# Nanobody recognition of a Duganella surface-adhesin protein E-like domain

The target was the surface-adhesin protein E-like domain-containing protein from Duganella.

Target sequence, possibly one domain of the protein: MKIPFIFAGLLLVSVNAAADWTKLTTHPGQVEYVDFSTVRTDGALKQIWQLQDFETEKCIGAACYRSIKSLHQYDCKHETSRIKYVVFYAEAMGQGRDLKTLNERELGSDGEFAPVVPGTQGYYEFQGICGTEQKKK

Starting nanobody, numbered sequentially rather than by an antibody scheme: EVQLVESGGGLVQAGGSLRLSCAASGSISGYLGVGWYRQAPGKQRVVVASISRDGSTGYSNSVKGRFTISRDNAKNTVYLQMNSLKPEDTAVYYCWLFNARLEDYWGQGTQVTVSS

Co-folded model of the target and the binder:
Amino acid sequence: MKIPFIFAGLLLVSVNAAADWTKLTTHPGQVEYVDFSTVRTDGALKQIWQLQDFETEKCIGAACYRSIKSLHQYDCKHETSRIKYVVFYAEAMGQGRDLKTLNERELGSDGEFAPVVPGTQGYYEFQGICGTEQKKK
Amino acid sequence: EVQLVESGGGLVQAGGSLRLSCAASGSISGYLGVGWYRQAPGKQRVVVASISRDGSTGYSNSVKGRFTISRDNAKNTVYLQMNSLKPEDTAVYYCWLFNARLEDYWGQGTQVTVSS
């Protein structure tokens, strides 16, 4: 005689959009990535997440980290940018415990919009995120 | 762009002390982190001590209680007081700044050699 087991489980589907990190720049001891799937419009601005991944642990005071995620905002019309958030992570590739978050006010002058300087990492991202805007004009 | 010049390295007997200085060509008060790293021959560059912009300090376990990091924002200078030196502290010591654009700046390094 078979006893039926009926399990009505609630399936909580966590839609984890895996990060799609595109390598942009390799430096001694670190690699820099962007995730183009995170491009969003925030009013007149475009924004994108960047990742810095370090070969060895780095420390700011008592906080030691292996990677940093940063949210960059771009004004494509005026060719300016700022960093809106910075999040420090204990493990590589933005994994592990988030150790500290800094907003634009805590970043000081770099939290204010400034011109995107050619030859910098920000200029590469600016060209990628804002390049199609020029064609629509 | 900031330039960093370390000084105060040299040869010292075990149990001795040295004070390292790092002079910056510009203001250091706005940097997210300032600190000292070291690299022994054949090893990776590793943290020794650092100060956050908010004044929080951190030390590697191997130097806690022996080394003290400090800064003088008026002089744009970072210091490392190294006491009770051991042969294992022998390395090139690098000054480090980390700015709000998430960029590292490094000095040229200063040699510290601790003899038995």

All structures and changes in binding were computed, not measured.

## Contacts around the target helix

The first design made the changes Gly33Phe and Arg53His in the starting nanobody, which served as the current lead. Gly33 in CDR1 had grazed target Ile60, while Arg53 in CDR2 hydrogen-bonded to the backbone of Glu106 in a target helix. The variant was predicted to be a far weaker binder. No reliable complex emerged; a ring may have crowded position 33, or histidine may have fallen short of the helix.

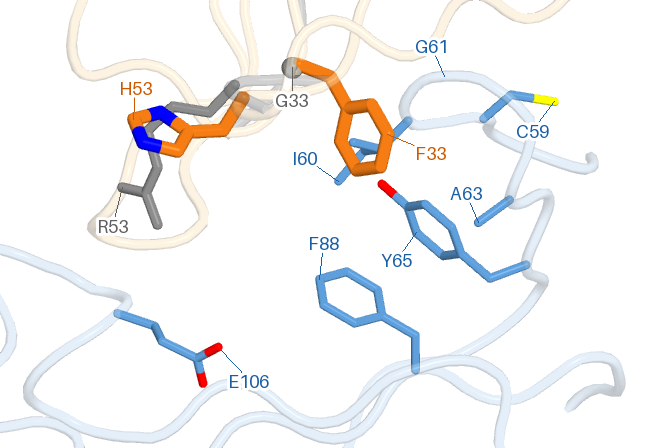
Gly33Phe and Arg53His laid onto the earlier pose near target Ile60, Phe88 and Glu106, with old side chains gray, new ones orange and target residues blue. Each close-up shows one of several predicted models, with close polar atoms joined by dashes; a bond that most other predictions lack is treated as absent in the text.

Arg101Tyr and Leu102Asn altered CDR3, where Arg101 had formed a salt bridge with target Asp110. Binder Leu102 had rested against target Ile83 and Val86, its backbone bonding to Gln52. Predicted affinity declined steeply from the current lead, and the binding orientation was uncertain. Losing the charge pair or bringing a polar amide to a hydrophobic patch could each have contributed.

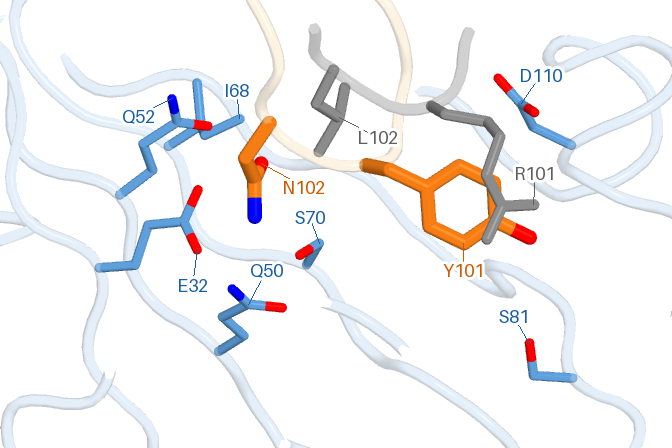
Arg101Tyr and Leu102Asn with target Gln52, Ile68, Ser81 and Asp110.

The next design paired Ser56Asn with Ala100Leu. Ser56 had bonded to the backbone of target Ala62, and Ala100 had touched target Leu107 and Asp110. Modelled affinity was essentially unaltered, and the current lead was kept. Asn56 preserved the bond, while Leu100 additionally reached target Ile83 and Val86 as binder Leu102 lost them. One leucine apparently replaced another on the same patch, with little net gain.

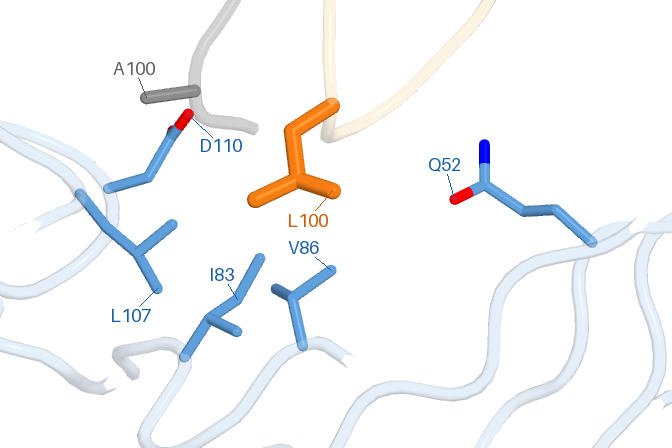
Ala100Leu, with the old binder laid onto the new pose, beside target Ile83, Val86, Leu107 and Asp110.

## The target's Cys59–Cys64 segment and its surroundings

Gly58Phe and Leu102Pro replaced a CDR2 glycine that skimmed target Gly61 and Ala62, and the leucine covering target Ile83 and Val86. The pair was predicted to underperform the current lead. Phe58 lay against target Cys59 and Cys64, but Pro102 left the hydrophobic patch for target Gln121 and a backbone bond to Gln30. Proline's constrained backbone may have redirected CDR3, outweighing any benefit from the ring.

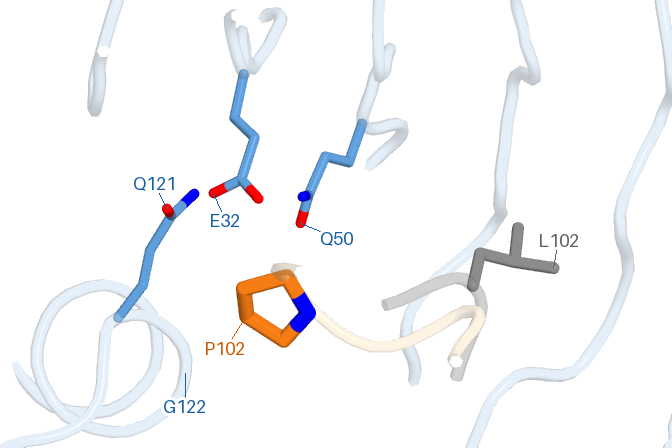
Leu102Pro, with the old binder laid onto the new pose, near target Glu32, Gln50 and Gln121.

Thr57Ile and Gly58Tyr changed two CDR2 residues that had only brushed target Gly61 and Ala62. This variant was a stronger binder in the prediction and became the current lead, carrying both changes forward. Ile57 remained peripheral, whereas Tyr58 covered target Cys59, Gly61 and Cys64, and binder Ser50 gained packing against Cys59. A flat ring plausibly suited this surface of sulfur atoms and exposed backbone, although the two changes were not separated.

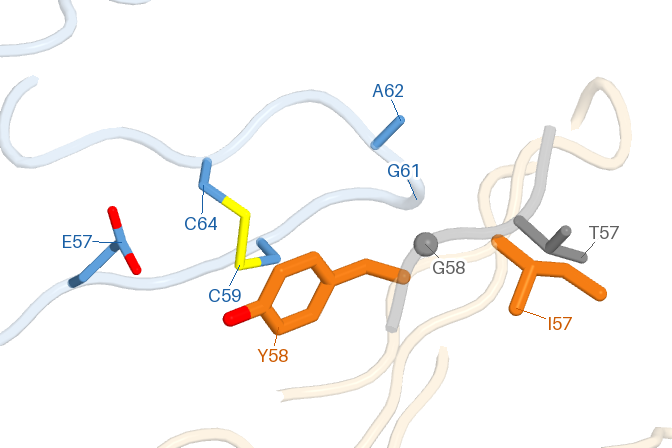
Thr57Ile and Gly58Tyr with target Cys59, Gly61, Ala62 and Cys64.

Ser50Leu and Asp104Tyr followed. Ser50 had hydrogen-bonded to the backbone of target Cys59 and Gly61, and Asp104 had formed a salt bridge with target Lys58. Computed affinity fell far below that of the current lead, with no dependable placement of the binder. Leucine lacks serine's hydroxyl and tyrosine lacks aspartate's charge, so both polar anchors were probably disrupted.

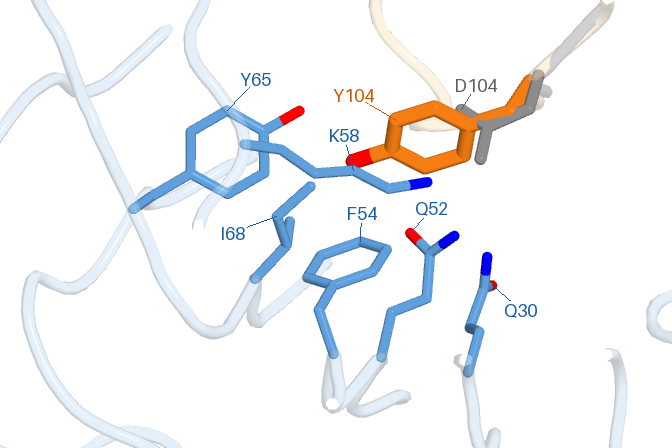
Asp104Tyr laid onto the earlier pose, near target Gln30, Phe54 and Lys58.

Arg53Asn and Phe98Asp changed the arginine bonded to target Glu106 and the CDR3 ring seated among target Ile60, Ile68 and Phe88. Predicted affinity was severely compromised, and no convincing bound arrangement was found. Burying a carboxylate among these nonpolar residues was likely costly, though the shorter side chain at 53 may also have mattered.

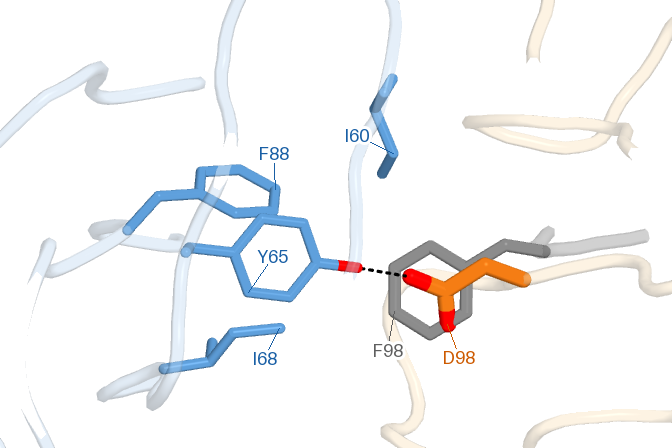
Phe98Asp with target Ile60, Tyr65, Ile68 and Phe88.

## CDR1 and the CDR2 contact surface

Leu32Phe was combined with Leu102Gly. Leu32 in CDR1 had touched the target's Leu102, while the binder's own Leu102 had covered target Ile83 and Val86. The combination was modelled to underperform the current lead by a wide margin. Phe32 added target Phe88, but Gly102 made only a backbone bond to target Gln30, and binder Tyr37 and Ser56 lost their bonds to the target backbone. The added packing apparently could not offset these losses.

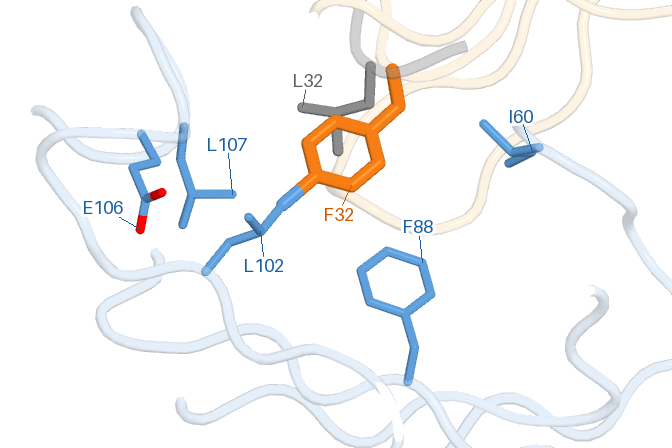
Leu32Phe beside target Ile60, Phe88, Leu102 and Leu107.

Leu32Ile and Ser52Val altered residues that had contacted target Leu102 and Ile60, respectively. The variant was expected to bind far more weakly than the current lead. Ile32 shifted to target Ile60 and Leu107, and Val52 retained Ile60, but binder Arg53 and Ser56 lost their hydrogen bonds. Branching close to the main chain may have nudged CDR2 out of register, despite new contacts in CDR3.

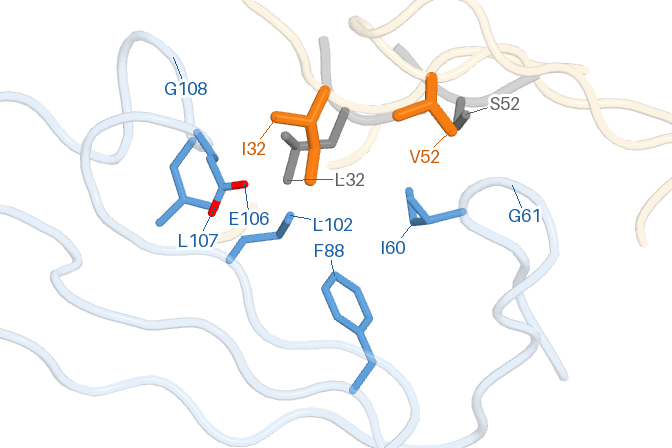
Leu32Ile and Ser52Val with target Ile60, Leu102, Glu106 and Leu107.

Leu32Gln and Tyr58Asn put amides in place of the leucine touching target Leu102 and the ring over target Cys59, Gly61 and Cys64. Predicted affinity showed a large decline, and the complex could not be modelled with confidence. Both sites may have preferred nonpolar contact to groups that are costly to strip of water.

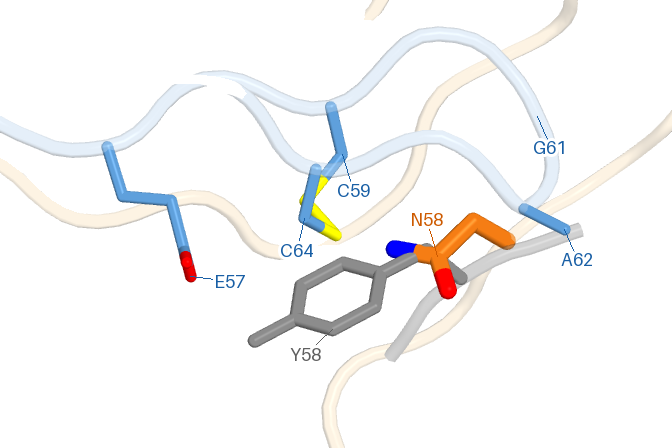
Tyr58Asn near target Cys59, Gly61 and Cys64.

Asp54Met and Ser56Thr both lay in CDR2, where Asp54 had formed a salt bridge with target Lys100 and Ser56 had bonded to target Ala62. Computed affinity was heavily compromised. Met54 found no stable partner, Thr56 traded the bond for packing against target Gly61, and binder Trp96 and Phe98 lost contact with target Cys59 and Phe88, respectively. The original polar contacts may therefore have helped seat the hydrophobic centre.

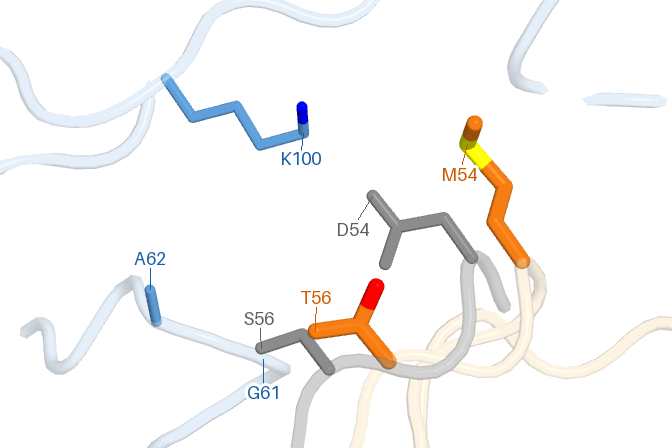
Asp54Met and Ser56Thr with target Gly61, Ala62 and Lys100.

Ser50Met and Leu102Ala enlarged the residue bonded to target Cys59 and Gly61 and trimmed the one against target Ile83 and Val86. Together they were predicted to fall far short of the current lead. No trustworthy pose was available to explain this, but methionine may have been too bulky and alanine too short.

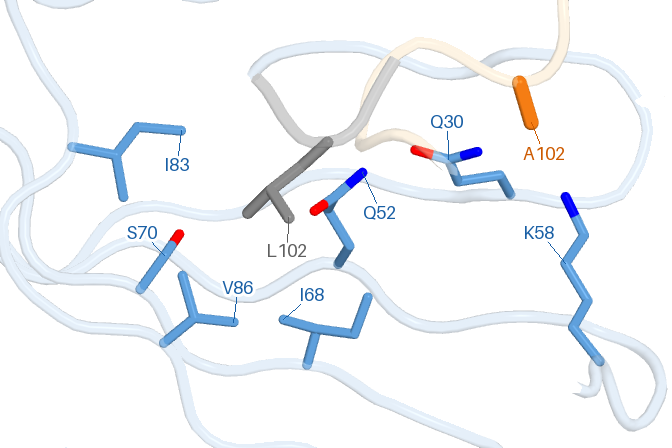
Leu102Ala laid onto the earlier pose, beside target Gln52, Ile83 and Val86.

Tyr58His and Ala100Tyr changed the ring covering target Cys59, Gly61 and Cys64, and an alanine that now only grazed target Ile83 and Leu107. This variant was a much weaker binder in the model, with its placement unresolved. The smaller, more polar histidine may have covered the cysteines poorly, or position 100 may have lacked room for a rigid ring despite earlier accepting leucine.

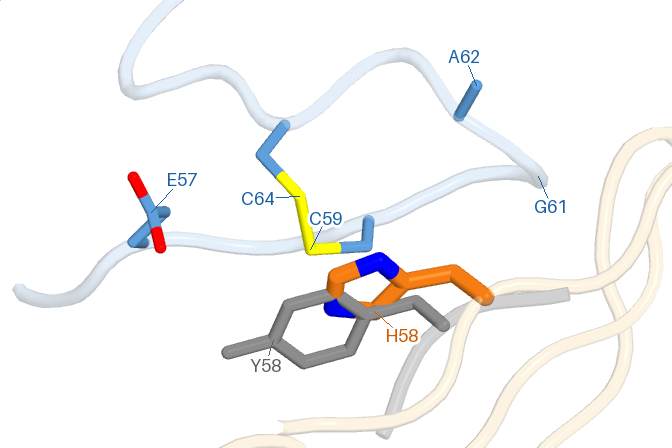
Tyr58His with target Glu57, Cys59, Gly61 and Cys64.

Tyr58Ile and Leu102His replaced that same ring and the leucine on target Ile83 and Val86. Modelled affinity dropped sharply from the current lead, again without a credible complex. Isoleucine probably could not reproduce tyrosine's flat face, and histidine may have been too polar for the leucine's site.

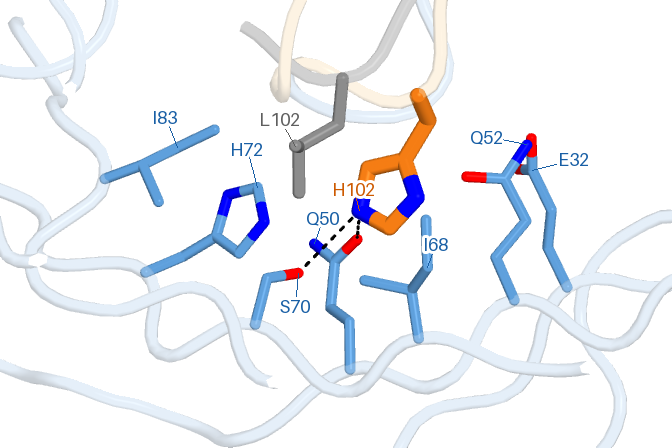
Leu102His near target Gln52, Ile68, Ser70 and Ile83.

## CDR3 and the target strands

Arg101Trp and Asp104Glu both lay in CDR3. In the current lead, Arg101 only brushed target Ile83 and Ala114, while Asp104 paired with target Lys58. Predicted affinity was improved, and this design became the current lead with both changes. Trp101 spread across target Ser81, Arg82, Ile83 and Ala114. Glu104 kept the salt bridge, hydrogen-bonded to target Gln30 and touched Phe54, while binder Leu32 and Arg53 gained contacts with target Leu107. The indole's breadth and glutamate's extra reach may both have helped.

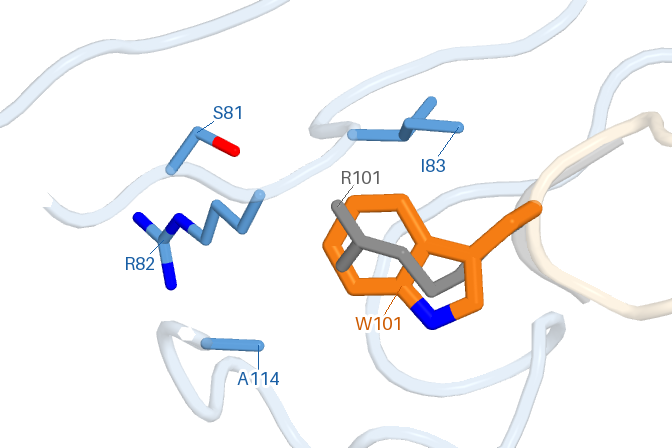
Arg101Trp with target Ser81, Arg82, Ile83 and Ala114.

Ser56Val and Trp101Leu replaced the serine bonded to target Ala62 and the indole lying along target Ser81 to Ile83. The pair underperformed the current lead in the prediction. Val56 touched target Gly61 instead of forming the bond, and Leu101 scarcely reached Ile83. Hydrophobicity alone seemed insufficient to replace a hydroxyl or a broad ring.

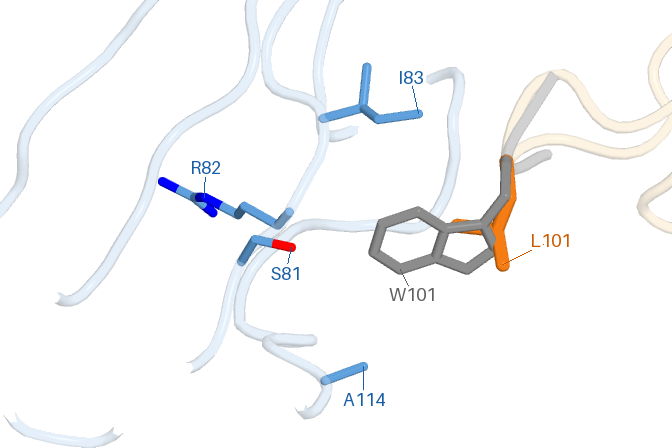
Trp101Leu beside target Ser81, Arg82, Ile83 and Ala114.

Arg53Asn and Glu104Asp shortened two side chains. Arg53 had bonded to the backbone of target Glu106 and Leu107, and Glu104 had engaged target Gln30, Phe54 and Lys58. The variant was predicted to be a far weaker binder than the current lead. Asn53 hardly met Glu106, and Asp104 kept only the salt bridge. Because aspartate had served in earlier leads, the size of the decline suggested a cost at position 53 as well.

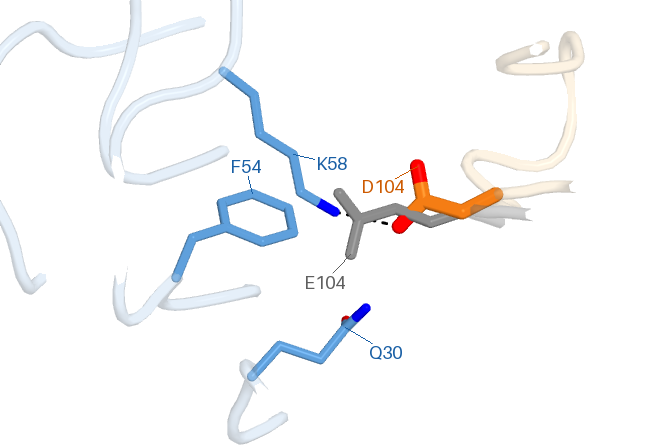
Glu104Asp with target Gln30, Phe54 and Lys58.

Ser52Leu and Trp101Tyr changed the serine against target Ile60 and the indole spanning target Ser81 to Ile83 and Ala114. Computed affinity declined greatly from the current lead. Leu52 still touched Ile60, but Tyr101 moved to target Ser109, and binder Ser50, Ser56 and Trp96 lost contacts with the target's cysteine segment. Bulk at 52 may have displaced that segment, while the smaller ring may have fitted the indole's site poorly.

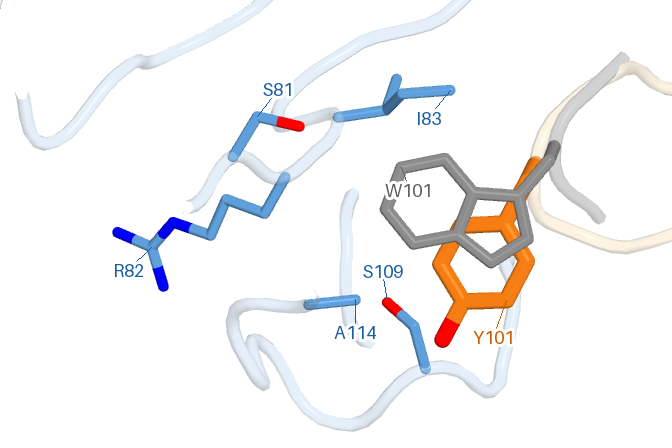
Trp101Tyr near target Ser81, Ile83, Ser109 and Ala114.

## The interface as a whole

The best design carried Thr57Ile, Gly58Tyr, Arg101Trp and Asp104Glu. Its interface was modelled confidently, and its predicted binding was far better than that of the starting nanobody.

Final sequence: EVQLVESGGGLVQAGGSLRLSCAASGSISGYLGVGWYRQAPGKQRVVVASISRDGSIYYSNSVKGRFTISRDNAKNTVYLQMNSLKPEDTAVYYCWLFNAWLEEYWGQGTQVTVSS

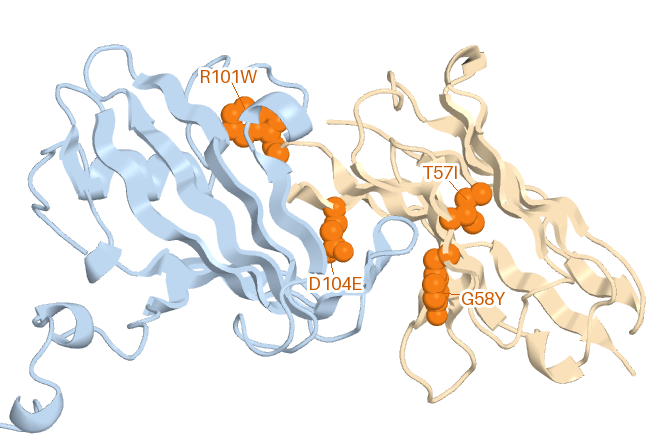
The final complex, with the target pale blue, the binder pale orange and side chains that differ from the start as orange spheres.

The predictions favored a binder that held the target's Cys59–Cys64 segment while covering the nearby strands, although paired changes left each residue's share an inference. Around that segment, they favored tyrosine at binder position 58 and small serines at 50, 52 and 56, supported by the unchanged Tyr37, Val47 and Trp96. The preferred nonpolar contacts placed binder Phe98 among target Ile60, Ile68 and Phe88, binder Leu32 against target Leu102 and Leu107, binder Leu102 over target Ile83 and Val86, and a broad tryptophan at 101 along target Ser81 to Ile83. Long polar side chains completed the interface, with binder Arg53 reaching the target helix backbone and Glu104 reaching target Lys58 and Gln30.

Asparagine at 56 and leucine at 100 were tolerated together. The predictions argued against added bulk at binder positions 33, 50 and 52, a charge at 98, shorter side chains at 53, loss of the acids at 54 and 104, and replacement of the leucines at 32 and 102.